The target was acyl-CoA dehydrogenase, with this sequence: MDQTHASSPLAGAVHDLATEVVLALRSGDHLATVCGAAGIDEENRTGIAAARVIGADLLLPSVLYGRHPHPGDVAVLDRAVREFPPKPDAPAATAWSHWHMISTLQRFAPPPQGATGPGTAVGTGTTVGTGTTVGTGTTGTYAEPDAAWLENAPWQSFTHQLSVLAPLAVPAAPSAVQRAAADRAVDLARGFVRAVRRRDWLQAAGAGRWLAAIGGEPATLGLERGLDFVELMGGHDPRVTLHVRAARLMAEARAR

The starting design was a minibinder of 94 residues: SKILEEFRKKARKGVEEVYEKNKDGLDSKEGLKKAGEDVIQVLKDLKEEFKEYFGSEKIQFAFLQVVLDVLGEKVKDDDFWINFLQSFDLVEDS

All structures and binding outcomes described here were predicted by computation rather than measured.

The first variant put glutamate in place of Leu68, on the binder's third helix, where the leucine lay against the target's Arg197 and Phe229. It scored below the starting design, which remained the baseline, the design to beat. No reliable bound arrangement emerged for the variant. A likely reason is that leucine suits an aromatic ring and the hydrocarbon stem of an arginine, whereas a carboxylate is costly to bury there.

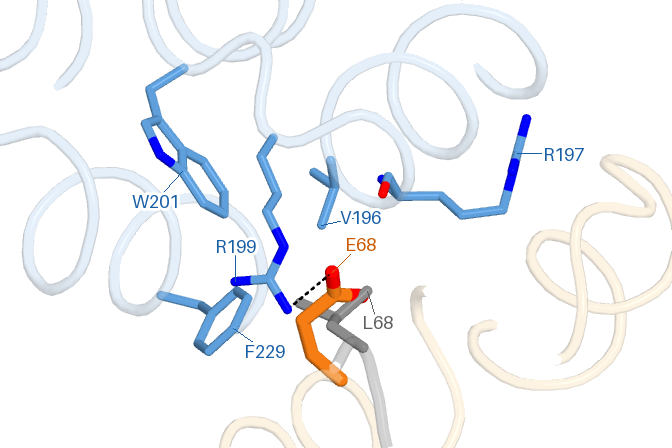
Glutamate in place of Leu68, with the old side chain gray, the new one orange, and target residues Val196, Arg197, Arg199, Trp201 and Phe229 blue. Each close-up shows one of several predicted models, with close polar atoms joined by dashes; the text follows the consensus of the predictions, so the two can differ.

On the binder's fourth helix, glutamine was tried in place of Trp81, whose ring rested on the target's Arg197. The result was a poorer predicted binder, and the baseline stood. Its placement on the target was uncertain. Tryptophan offers arginine a broad, electron-rich face, which a small, flexible amide probably could not replace.

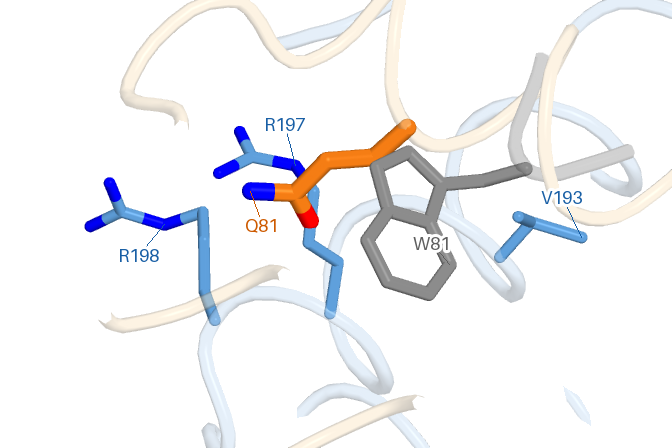
Glutamine in place of Trp81, overlaid on the baseline pose beside target residues Val193, Arg197 and Arg198.

Next came tryptophan in place of Val75, a residue in the loop between those two binder helices that only grazed the target's Arg197. This variant was inferior by the score and was set aside. It had no dependable pose, so contacts could not explain the loss, though the large ring may have disturbed the loop.

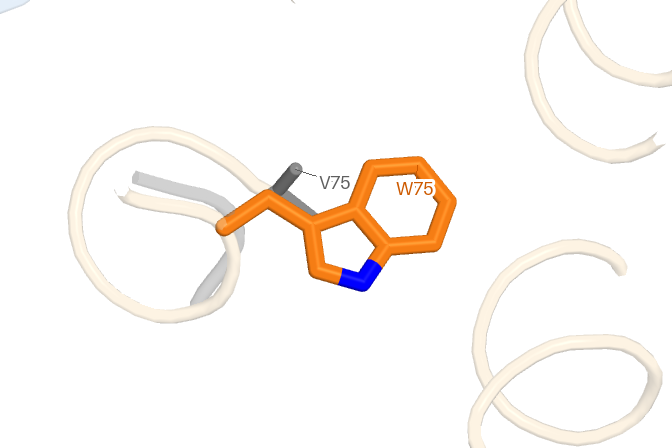
Tryptophan in place of Val75, with no target residue near enough to be drawn.

Alanine was then tested in place of Asp78, which sat on the binder's fourth helix against the target's Trp155. The variant scored below the baseline and was dropped. The prediction did not settle on a way for it to bind. Cutting the side chain back to a methyl group removed both reach and negative charge, and either might have mattered on this arginine-rich target surface.

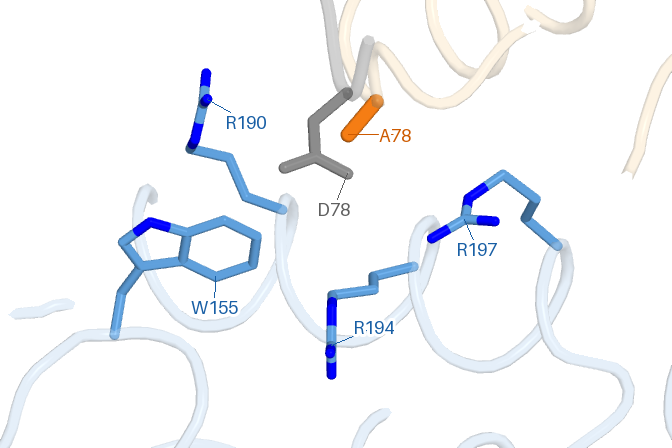
Alanine in place of Asp78, overlaid on the baseline pose near target residues Trp155, Arg190, Arg194 and Arg197.

Another variant had leucine in place of Asp78, again changing the binder residue next to the target's Trp155. It too was a poorer predicted binder, leaving the baseline unchanged. Its pose was likewise uncertain. If the position had needed only a hydrophobic partner for tryptophan, leucine might have served, so the result suggested a role for the carboxylate itself.

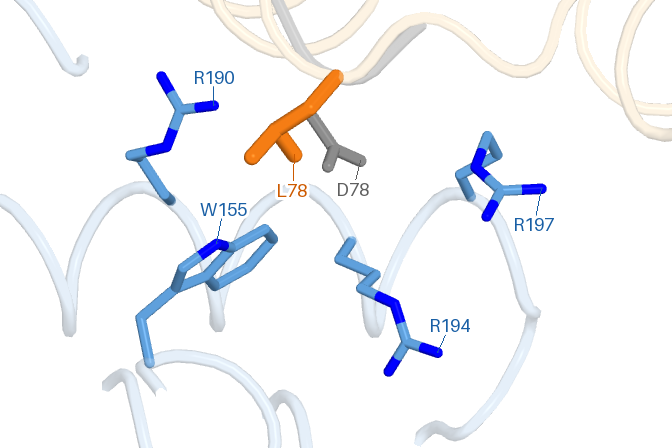
Leucine in place of Asp78, overlaid on the baseline pose near target residues Trp155, Arg190, Arg194 and Arg197.

Farther along the binder's fourth helix, valine went in place of Leu85, which touched the target's Val193. This variant scored far above the starting design and became the baseline. The binder shifted on the target, and Val85 now met the target's Phe229. On the binder's third helix, Phe61 and Leu64 gained contact with the target's Met233, and Leu68 with its Arg199. The binder's Glu57 also moved away from the target's Asp228, separating two negative charges, while the target's Arg225 lost its hydrogen bond with binder Gln60 and its contact with Phe61. The shorter side chain probably let the helices seat more comfortably, an example of how removing bulk can alter packing well beyond the mutated position.

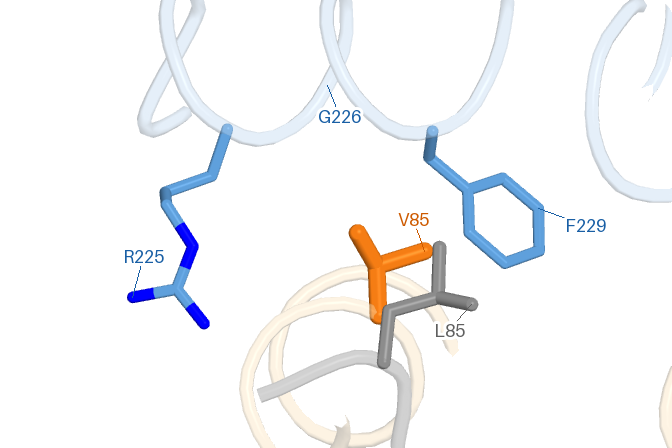
Valine in place of Leu85, with the old binder overlaid on the new pose near target residues Arg225, Gly226 and Phe229.

With Val85 retained, asparagine was put in place of Asp89, a fourth-helix binder residue that had no consistent target partner in the shifted pose. The variant was superior by the score, and the mutation was carried forward. Asn89 only brushed the target's Arg225, too little contact to explain the gain. A neutral amide may simply have been easier to accommodate than an unpaired charge.

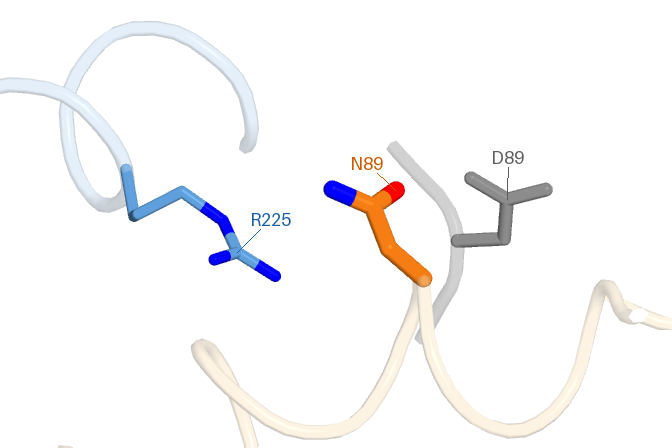
Asparagine in place of Asp89, beside the target's Arg225.

On the binder's third helix, histidine was tried in place of Gln65, which by then lay just within reach of the target's Arg199 and Met233. It scored about level with the baseline and was not adopted. His65 rested more fully against Met233, and the binder's Gln86 came into contact with the target's Arg225. These added contacts apparently brought little net benefit.

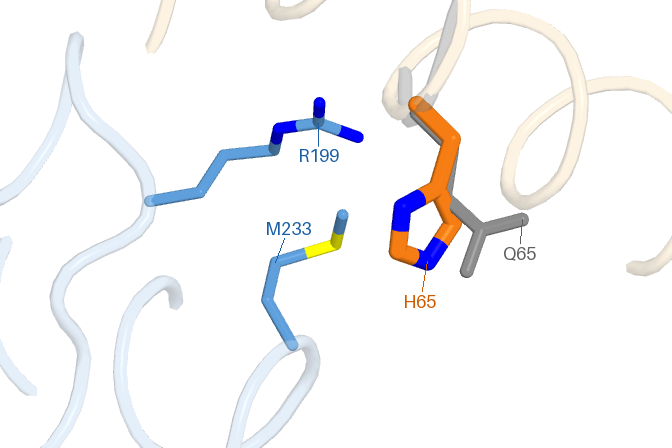
Histidine in place of Gln65, with target residues Arg199 and Met233.

The following variant had glycine in place of Val75, the binder loop residue that lightly touched the target's Arg197. It was a far poorer predicted binder and was discarded. No trustworthy pose was found. Since valine had offered the target so little surface, its role may have been internal: glycine frees the backbone and could have loosened a loop that the bulk of tryptophan had perhaps distorted.

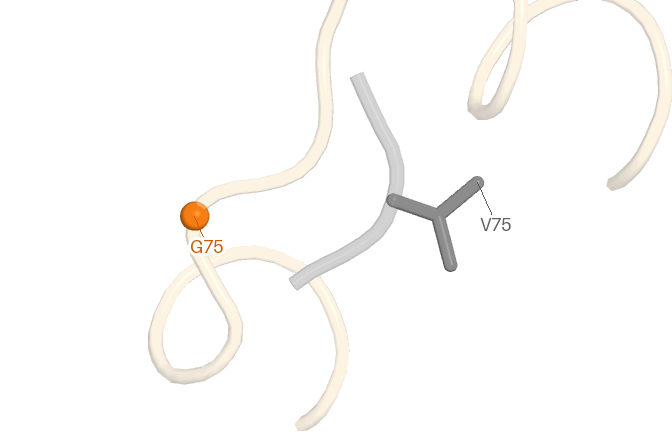
Glycine in place of Val75, overlaid on the baseline pose, with no target residue near enough to be drawn.

Asparagine was next put in place of Asp78, a binder residue that in this baseline leaned on the target's Val193. The variant scored far below the baseline, so aspartate stayed. Its position on the target was unresolved. Asparagine has nearly the size and shape of aspartate, so this comparison pointed to the negative charge, possibly attracted by the target's nearby Arg190 and Arg194.

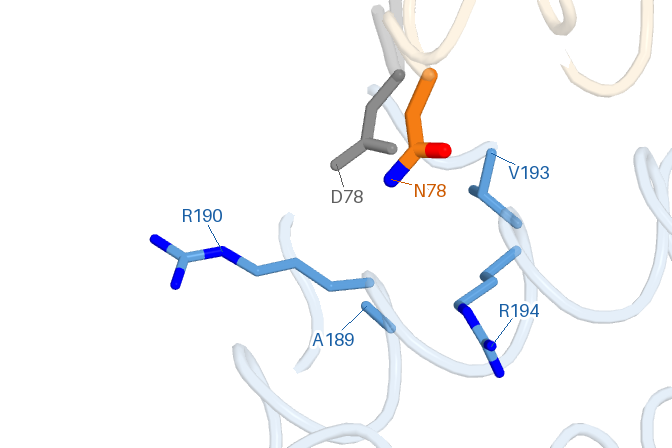
Asparagine in place of Asp78, overlaid on the baseline pose near target residues Ala189, Arg190, Val193 and Arg194.

Valine in place of Asp78 then put a small hydrophobic side chain where the binder met the target's Val193. By the score it was far inferior, and it was not kept. Again there was no reliable pose to inspect. The missing charge was a plausible cause, perhaps compounded by valine's modest tendency to form helices.

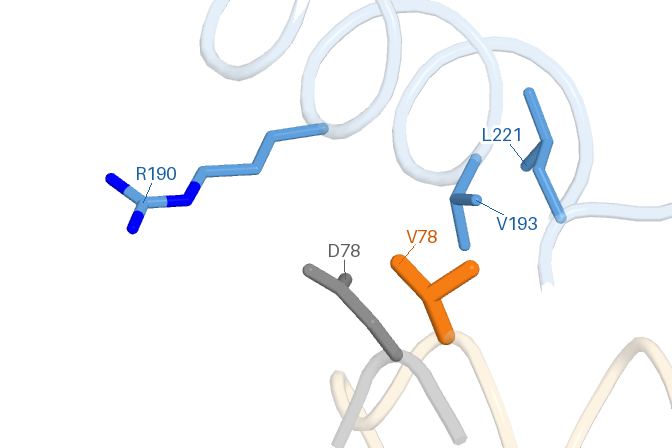
Valine in place of Asp78, overlaid on the baseline pose near target residues Arg190, Val193 and Leu221.

Elsewhere on the binder's fourth helix, methionine went in place of Phe88, which made only glancing contact with the target's Arg225. This gave a better predicted binder and a new baseline. Met88 had no persistent contact with the target, but the binder's Glu92, one helical turn along, now lay against Arg225. The benefit was probably indirect, with a flexible chain leaving its neighbours more room than the rigid ring had.

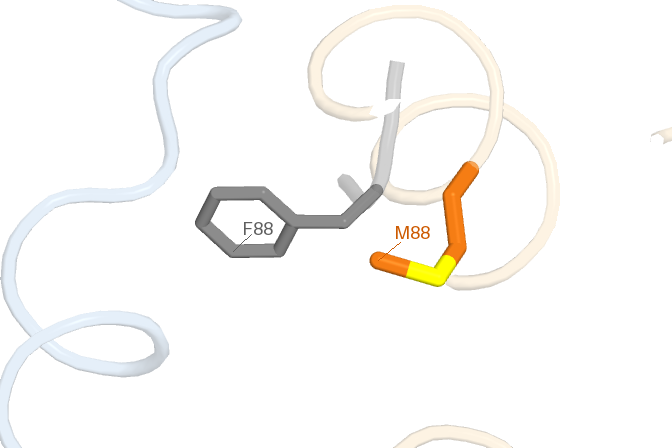
Methionine in place of Phe88, with the old binder overlaid on the new pose and no target residue near enough to be drawn.

Tryptophan was then tried in place of Asp78. In the current baseline, this binder aspartate touched the target's Trp155 and Arg194 and formed a salt bridge with the latter. The variant scored far below the baseline and was rejected. It took a different pose, with Trp78 against the target's Phe192, Val196, Gly222, Arg225, Gly226 and Phe229, and hydrogen bonded to the backbone of Leu221 and Gly222. A well-surrounded side chain need not mean a better interface: these contacts apparently could not make up for losing the salt bridge and the earlier arrangement.

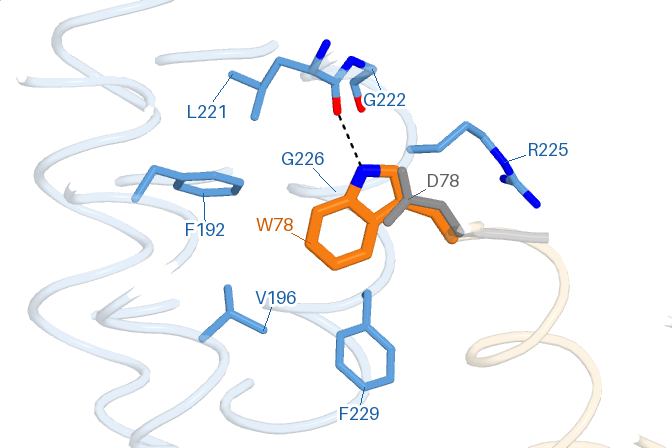
Tryptophan in place of Asp78, with the old binder overlaid on the new pose among target residues including Phe192, Val196, Arg225 and Phe229.

One turn along the same binder helix, tyrosine was put in place of Ile82, which contacted the target's Arg190 and Val193. The variant was superior by the score and took over as the baseline. Tyr82 kept the contact with Arg190 and exchanged Val193 for the target's Ala189. Its longer, flatter side chain probably covered this stretch of target helix better, since an aromatic ring can lie along both an arginine and a small methyl group.

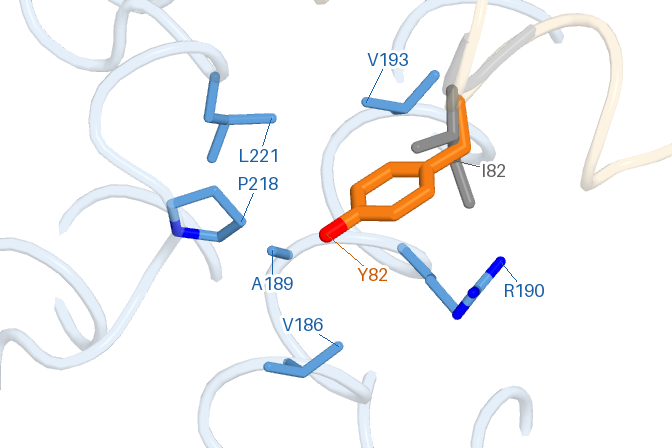
Tyrosine in place of Ile82, among target residues including Val186, Ala189, Arg190 and Val193.

Near the binder's C-terminus, lysine in place of Asp93 reversed the charge of a residue that formed a salt bridge with the target's Arg225. The score was essentially unchanged, and aspartate was retained. Lys93 found no regular partner, and the binder's Asn89 lost a hydrogen bond it had by then made to Arg225. However, the binder's Glu57 now met that arginine in a salt bridge, so one acidic partner seems to have stood in for another.

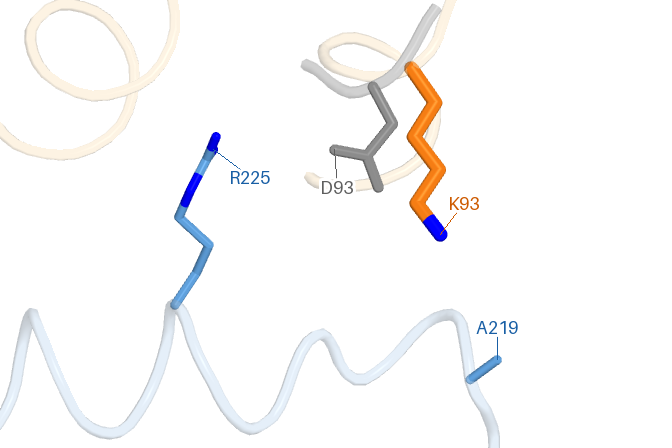
Lysine in place of Asp93, with target residues Ala219 and Arg225.

Back on the binder's third helix, phenylalanine was tested in place of Leu64, a neighbour of the target's Phe229. It was neither a better nor a poorer predicted binder, and the baseline held. Phe64 kept the contact with Phe229 and reached the target's Val196, but the binder's Leu68 lost its own contact with that valine. The larger ring appeared to redistribute hydrophobic packing without adding to it.

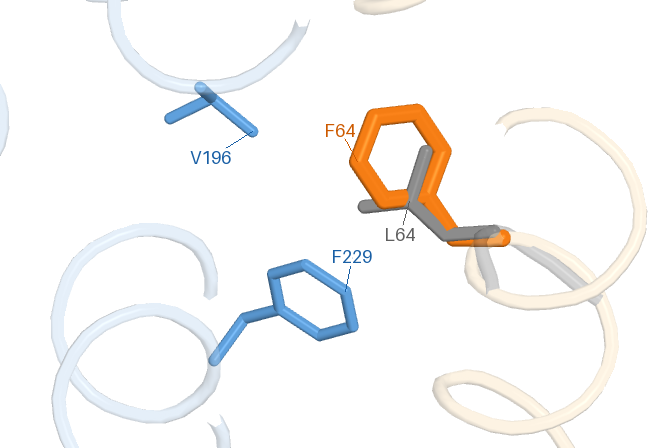
Phenylalanine in place of Leu64, with target residues Val196 and Phe229.

Glutamate in place of Leu68 was then tried on the current baseline, where this binder leucine nestled among the target's Val196, Arg197 and Phe229. The variant was far inferior by the score and was dropped. Glu68 stayed against Arg197 and formed a salt bridge with it, but left Val196 and Phe229. The binder's Gln65 and Lys76 also lost contact with the target's Met233 and Arg197, respectively. As the earlier result had suggested, a complementary charge was probably a poor trade for hydrophobic packing here.

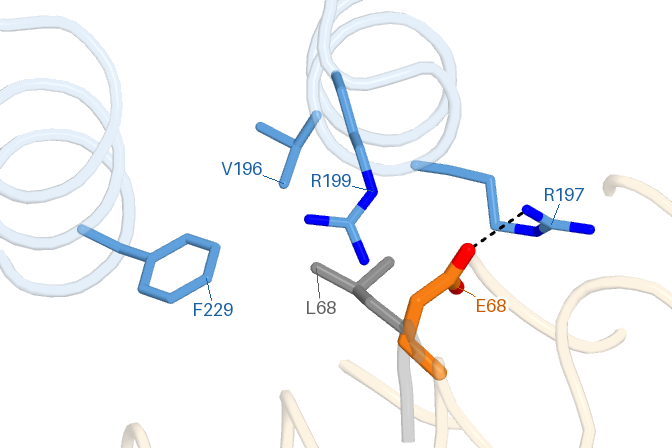
Glutamate in place of Leu68, with target residues Val196, Arg197, Arg199 and Phe229.

The best design overall carried tyrosine in place of Ile82, valine in place of Leu85, methionine in place of Phe88 and asparagine in place of Asp89, all on the binder's fourth helix. It scored far above the starting design, and its interface was predicted with confidence.

Its sequence was: SKILEEFRKKARKGVEEVYEKNKDGLDSKEGLKKAGEDVIQVLKDLKEEFKEYFGSEKIQFAFLQVVLDVLGEKVKDDDFWYNFVQSMNLVEDS

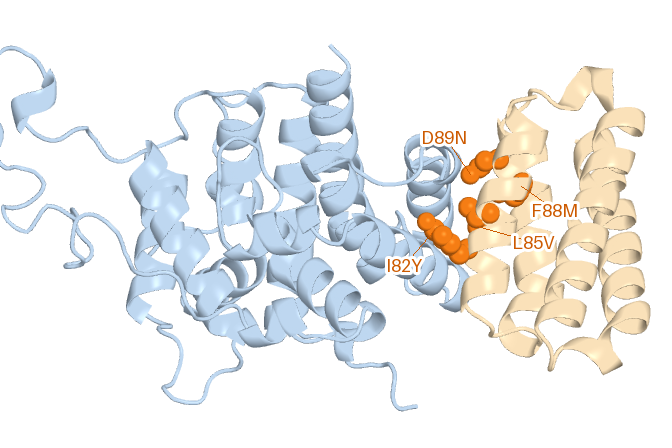
The whole final complex, with the target pale blue, the binder pale orange, and side chains that differ from the start as orange spheres.

Taken together, the predictions favored a binder that met this target's hydrophobic patch with nonpolar side chains and its surrounding arginines with acids or aromatic rings. The binder's Phe61, Leu64, Gln65 and Leu68 gathered around the target's Phe229, with leucine preferred to glutamate at position 68 and some latitude at 64 and 65. The rings of binder Trp81 and Tyr82 lay against the target's Arg197 and Arg190. Salt bridges joined binder Asp69, Asp78 and Asp79 to the target's Arg199, Arg194 and Arg190, respectively, while binder Glu92 and Asp93 shared the target's Arg225. Of the two acids in that group that were mutated, Asp78 was preferred to every replacement, whereas Asp93 was dispensable.

The predictions also favored a compact valine at binder position 85, which ended up against the target's Val193, and a flexible methionine at 88. At 89 they preferred a neutral amide, which in the final design hydrogen bonded to the target's Arg225 and to the backbone of its Thr220 and Leu221. The changes they argued against were putting an acid at binder position 68, removing the charge at 78, giving up the ring at 81, and replacing the loop's Val75 with something much larger or much more flexible.